A tryptophan on one of the target's helices stood out in this site, approached by both CDR1 and CDR3 of the starting nanobody. The target was a DUF4262 domain-containing protein from Bacteroidota. Every structure and binding outcome described here was computed, not measured.

Target: MNDEKLIPDLQDWRKYNGKDFSIEDWIRAEGNVRFMIGYSFLLWPDFTEYDGCIILKAHFNESNFENWKNTESIKNYAQIESVLNHIHILDLVGTDEKKDEVTYEQILFLGNRFCDIYSTKLQTEFPEKKFIINFNGNERVNSFEEYQITFYQEKNLNRKTKFAD

Starting nanobody: QVQLQESGGGLVQAGGSLRLSCAASGSISDFLATGWYRQAPGKQRELVAAIIVFGITNYANSVKGRFTISRDNAANTVYLQMNSLKPEDTAVYYCNVALISRNFEFLSYWGQGTQVTVSS

Numbering ran sequentially along each chain, without an antibody scheme. The tryptophan, target W68, met binder L32, A33, A98, I100 and F106. The binder's CDR2 reached from the target loop around S73, past helical V83, to the strands around I149. Each variant was built on and compared with the incumbent, the best design so far.

## Variant 1: positions 52 and 53

With I52->T and V53->S, predicted binding was greatly reduced. I52 had rested against target I74 and Q79, and V53 against target S82 and V83. The smaller, polar replacements left no reliable pose, plausibly through loss of nonpolar surface, although neither could be blamed individually.

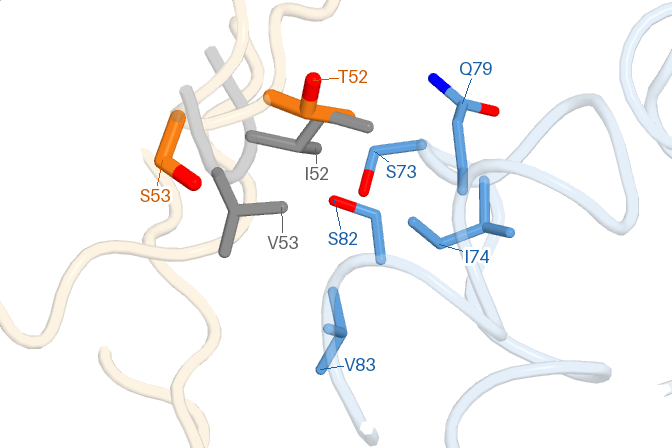
I52->T and V53->S (old side chains gray, new orange) with target S73, I74, Q79, S82 and V83 (blue). Here and below, any dashes link polar atoms that lie close in one sampled model; a bond that most other predictions lack is treated as absent in the text.

## Variant 2: position 52

Predicted binding was sharply reduced by I52->N. The complex could not be modelled with confidence, suggesting that a polar amide was a poor substitute for branched hydrocarbon beside target I74.

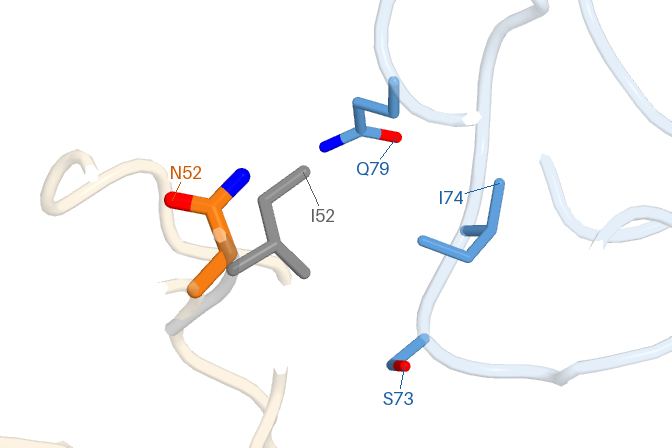
I52->N with target S73, I74 and Q79.

## Variant 3: positions 29 and 32

Together, S29->Y and L32->N improved predicted binding, and this variant became the incumbent. S29 had touched only target E146; the tyrosine also reached target H88 and E145, hydrogen-bonding to the latter. N32 stayed against target W68 and V83 but lost H86. The ring's longer reach offered a likely explanation, though neither mutation was tested alone.

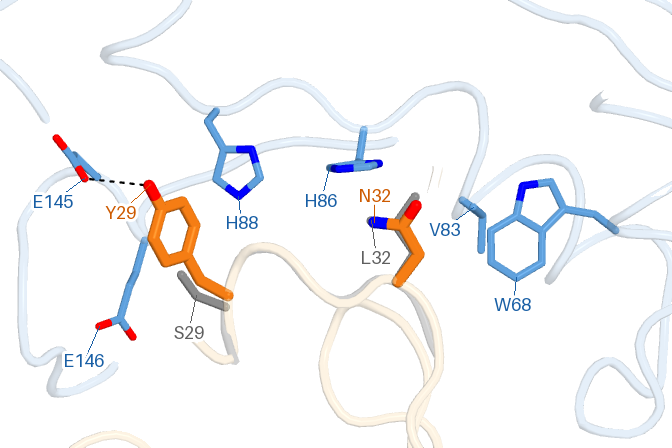
S29->Y and L32->N with target W68, V83, H86, H88, E145 and E146.

## Variant 4: positions 104 and 106

The pair F104->K and F106->V greatly reduced predicted binding. The backbone of F104 had hydrogen-bonded to target N64, while F106 had lain against target N67 and W68. No dependable pose remained. Because lysine could in principle keep a backbone bond, losing the ring beside W68 seemed the likelier cause.

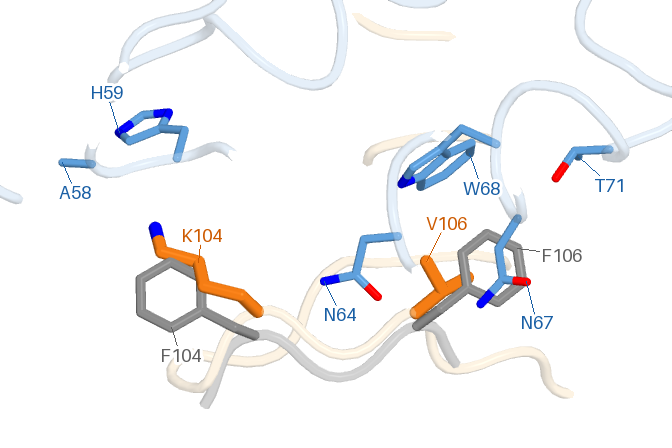
F104->K and F106->V with target H59, N64, N67 and W68.

## Variant 5: positions 29 and 32

After Y29->F and N32->S, predicted binding was reduced. Lacking the hydroxyl that had bonded to target E145, F29 made no lasting contact. S32 kept target W68 but lost V83, and binder N61 left target D165. The hydroxyl may have anchored the ring, but shortening residue 32 could also have contributed.

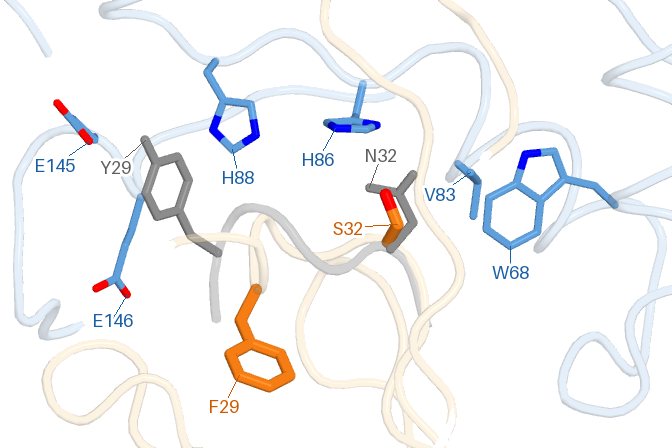
Y29->F and N32->S with target W68, V83, H88, E145 and E146.

## Variant 6: position 53

The mutation V53->D reduced predicted binding. Where valine had nestled against target S82 and V83, aspartate only grazed them and nearby H86 and Q148. Binder I52 also lost target Q79. Stripping water from a carboxylate was probably too costly here.

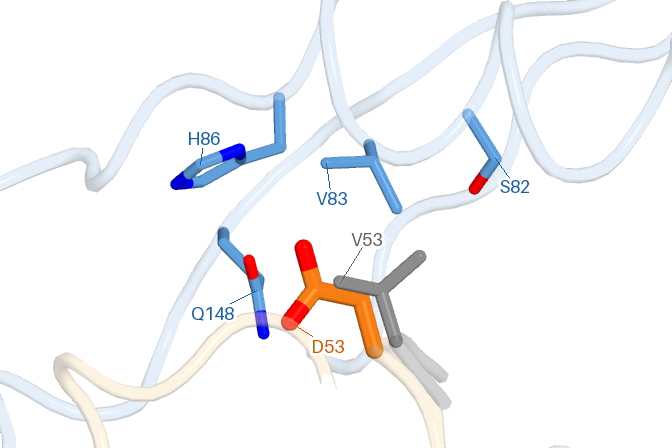
V53->D with target S82, V83, H86 and Q148.

## Variant 7: positions 50 and 59

Predicted binding was strongly reduced by A50->Y with Y59->E. Y50 kept target S73 and added K75, while E59 gave up a faint contact with target D165. Binder L47 and N58 lost hydrogen bonds to target E72 and S73, respectively, and binder I52 left target I74. The bulky ring may have wedged this loop away, although the new charge was not tested separately.

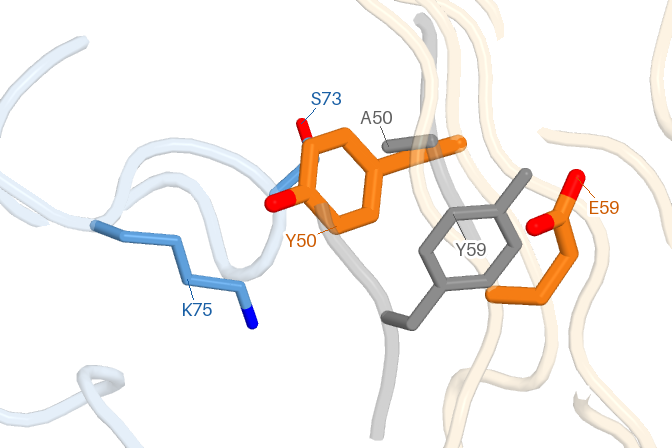
A50->Y and Y59->E with target S73 and K75.

## Variant 8: position 30

With D30->R, predicted binding was improved, and the mutation joined Y29 and N32 in the incumbent. The aspartate had lacked a consistent partner, whereas arginine formed a salt bridge with target D91. A long, positive side chain apparently suited this acidic part of the site.

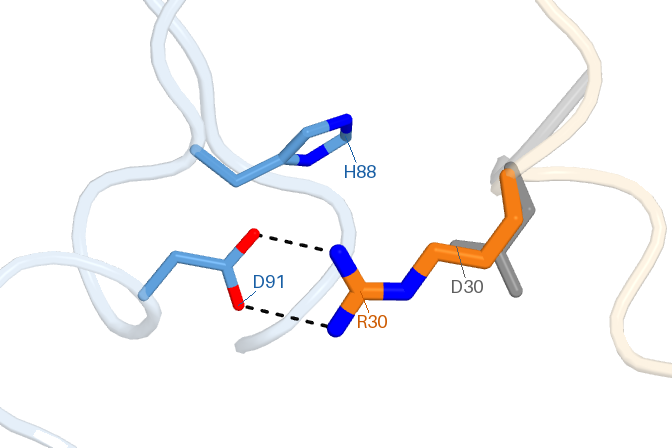
D30->R with target H88 and D91.

## Variant 9: positions 53 and 105

V53->N and E105->D left predicted binding essentially unchanged, so neither was kept. N53 retained target V83 and hydrogen-bonded to the backbone of target S82, while residue 105 still only brushed target N64. New CDR3 contacts with target H59 and N64 appeared, but binder N58 lost its bond to target Q79, perhaps offsetting the gains.

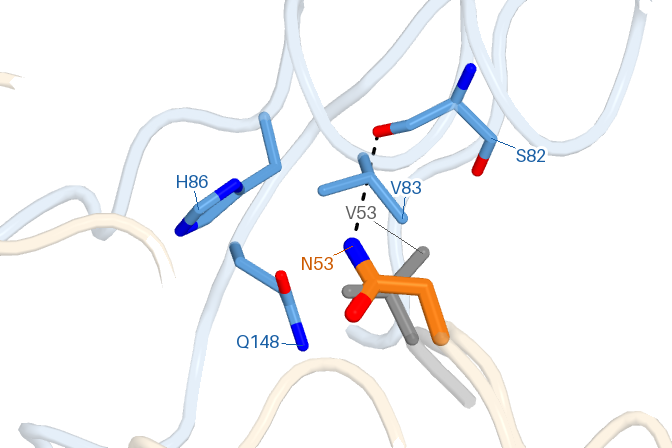
V53->N with target S82, V83, H86 and Q148.

## Variant 10: position 99

Predicted binding was about the same after L99->K, and the incumbent stood. Leucine and lysine alike merely skimmed target W68, which probably explained why a charge was tolerated.

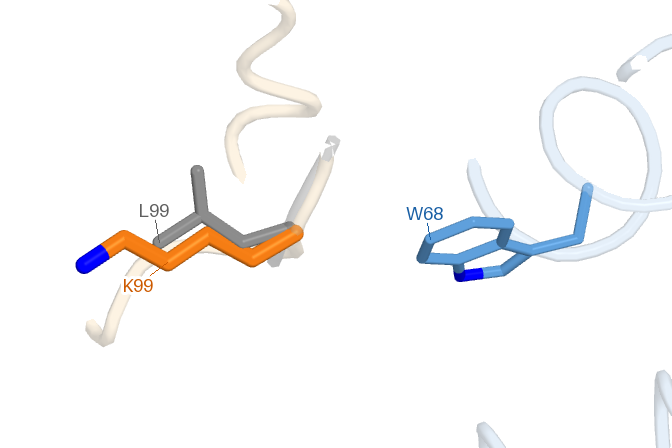
L99->K with target W68.

## Variant 11: positions 53 and 54

Combining V53->D with F54->W greatly reduced predicted binding. D53 hydrogen-bonded to target S82, H86 and the V83 backbone. F54 had covered target N134 to N136 and Q148 to T150, but tryptophan lost F135 and N136. Aspartate had already been unfavorable alone, and a poorly fitting larger ring may have added to the cost despite the new bonds.

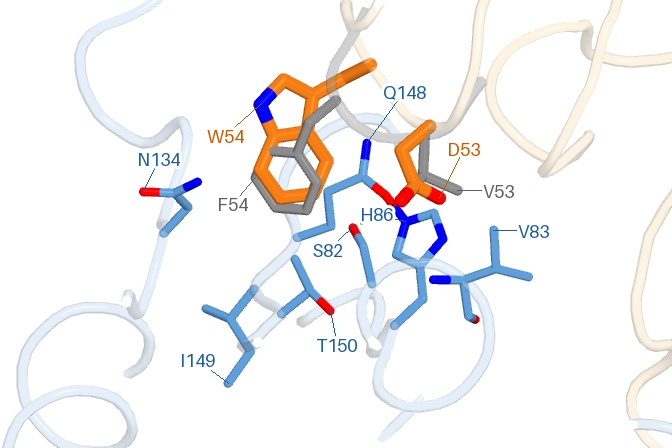
V53->D and F54->W with target S82, V83, H86, N134 and Q148 to T150.

## Variant 12: position 53

On its own, V53->N left predicted binding practically unchanged and was not adopted. Asparagine again touched target V83 and bonded to the S82 backbone. The contrast with aspartate suggested that this position tolerated polarity better than negative charge.

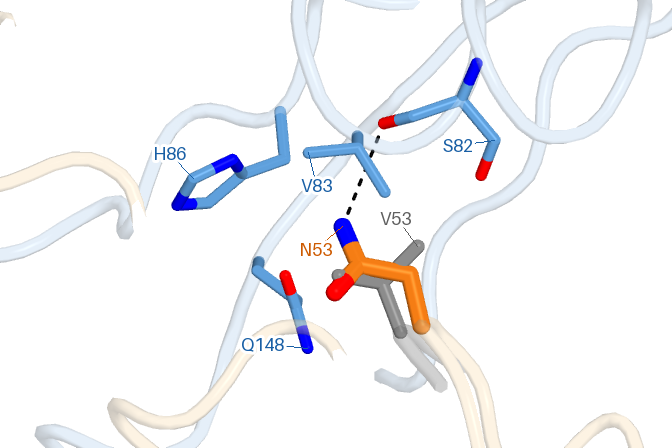
V53->N with target S82, V83, H86 and Q148.

## Variant 13: positions 33 and 104

Predicted binding was reduced when A33->I accompanied F104->R. I33 kept target W68 and added I74, and R104 kept the bond to target N64 while adding another to the A58 backbone. However, binder A50 and I52 lost target S73 and Q79, respectively. Extra bulk at position 33 might have displaced CDR2, but the mutations' effects could not be separated.

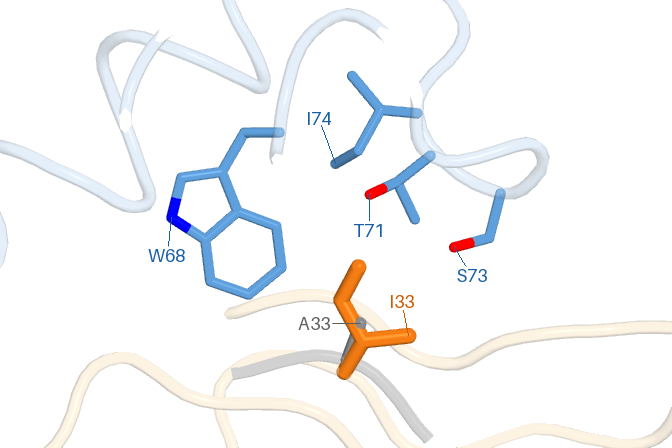
A33->I with target W68, T71, S73 and I74.

## Variant 14: positions 32 and 54

N32->I with F54->H sharply reduced predicted binding. I32 regained target H86, and H54 bonded to the backbone of target T150 while losing N136. Meanwhile, binder Y29 lost its hold on target H88, E145 and E146. A shifted CDR1, a more polar ring on the strands, or both could have been responsible.

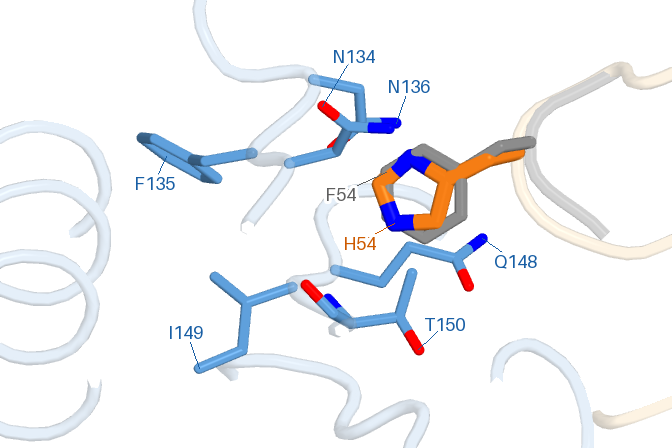
F54->H with target N134 to N136 and Q148 to T150.

## Variant 15: position 106

With F106->L, predicted binding was greatly reduced. Leucine still met target N67 and W68, so the contacts did not explain the result. Possibly a flat aromatic ring complemented the tryptophan better than a branched chain.

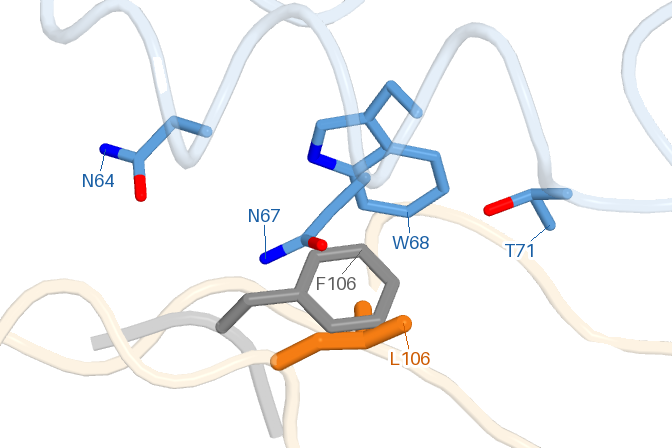
F106->L with target N64, N67, W68 and T71.

## Variant 16: position 50

A50->G reduced predicted binding. Without its methyl group, residue 50 scarcely reached target S73; binder N58 lost its bond to target Q79, and binder N61 left target D165. Taken with the tyrosine variant, this suggested a space suited to alanine.

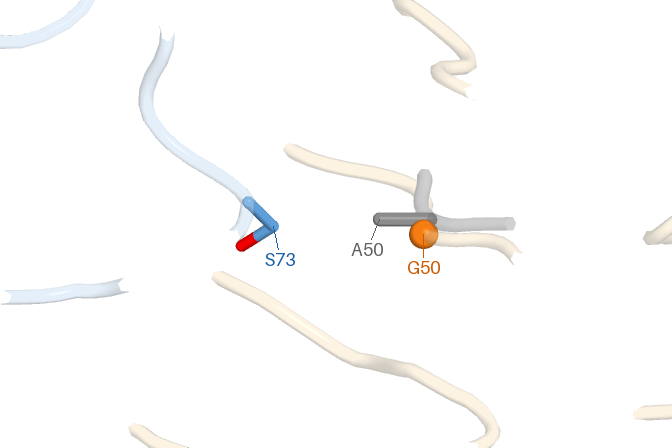
A50->G with target S73.

## Variant 17: position 33

Predicted binding was severely reduced by A33->P. Proline stayed against target W68, but binder N32 parted from target W68 and V83, and binder N73 no longer lay against target E146. Proline's constrained backbone and missing amide hydrogen may have distorted CDR1.

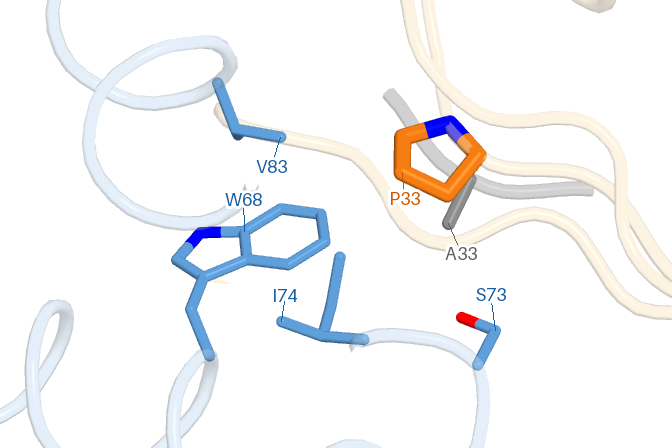
A33->P with target W68, S73, I74 and V83.

## Variant 18: positions 53 and 104

After V53->N and F104->Y, predicted binding was effectively unchanged, and neither was retained. N53 again bonded to the backbone of target S82. Y104 kept its backbone bond to target N64 and gained a hydrogen bond to target H59. Binder N58 lost its bond to target Q79, however, and the new bonds may have done little more than replace bonds to water.

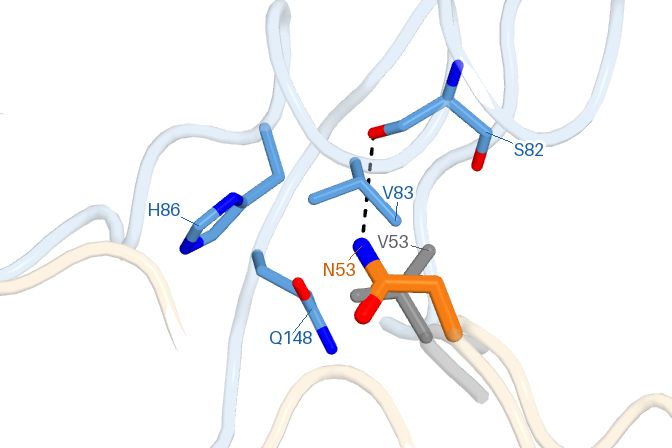
V53->N with target S82, V83, H86 and Q148.

## What the predictions favored

The best design was variant 8, carrying S29->Y, L32->N and D30->R. Its predicted binding was greatly improved over the start, and its interface was modelled with confidence.

Final nanobody: QVQLQESGGGLVQAGGSLRLSCAASGSIYRFNATGWYRQAPGKQRELVAAIIVFGITNYANSVKGRFTISRDNAANTVYLQMNSLKPEDTAVYYCNVALISRNFEFLSYWGQGTQVTVSS

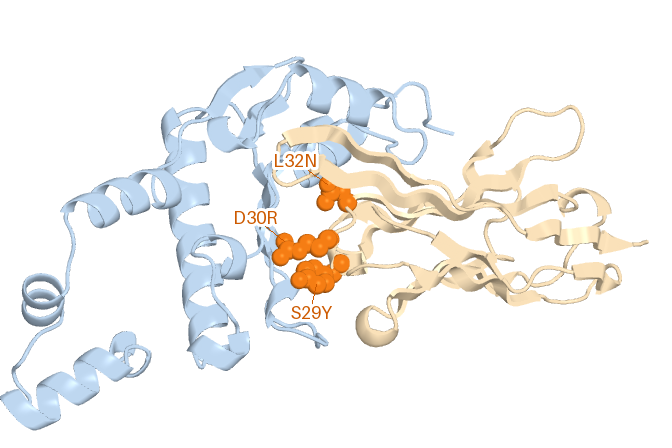
The final complex, with the target pale blue, the binder pale orange and the mutated side chains as orange spheres.

The predictions favored a CDR1 that reached the target's acidic residues, with tyrosine at binder position 29 for target E145 and arginine at 30 for target D91. Around target W68, they favored binder F106 and a small A33, with N32 accepted alongside Y29. In CDR2, they preferred alanine at 50 and hydrophobic isoleucine at 52 against the target loop, and retained phenylalanine at 54 on the strands. Binder position 53 accepted valine or asparagine, 99 tolerated lysine, and 104 tolerated tyrosine.

The binder substitutions predicted to be worth avoiding were proline at 33, glycine at 50, asparagine at 52, aspartate at 53 and leucine at 106. Bulk at 33 or 50 and other rings at 54 also looked unfavorable, though only in paired mutations. Added hydrogen bonds brought no predicted benefit when existing contacts with the target's S73 loop or Q79 gave way.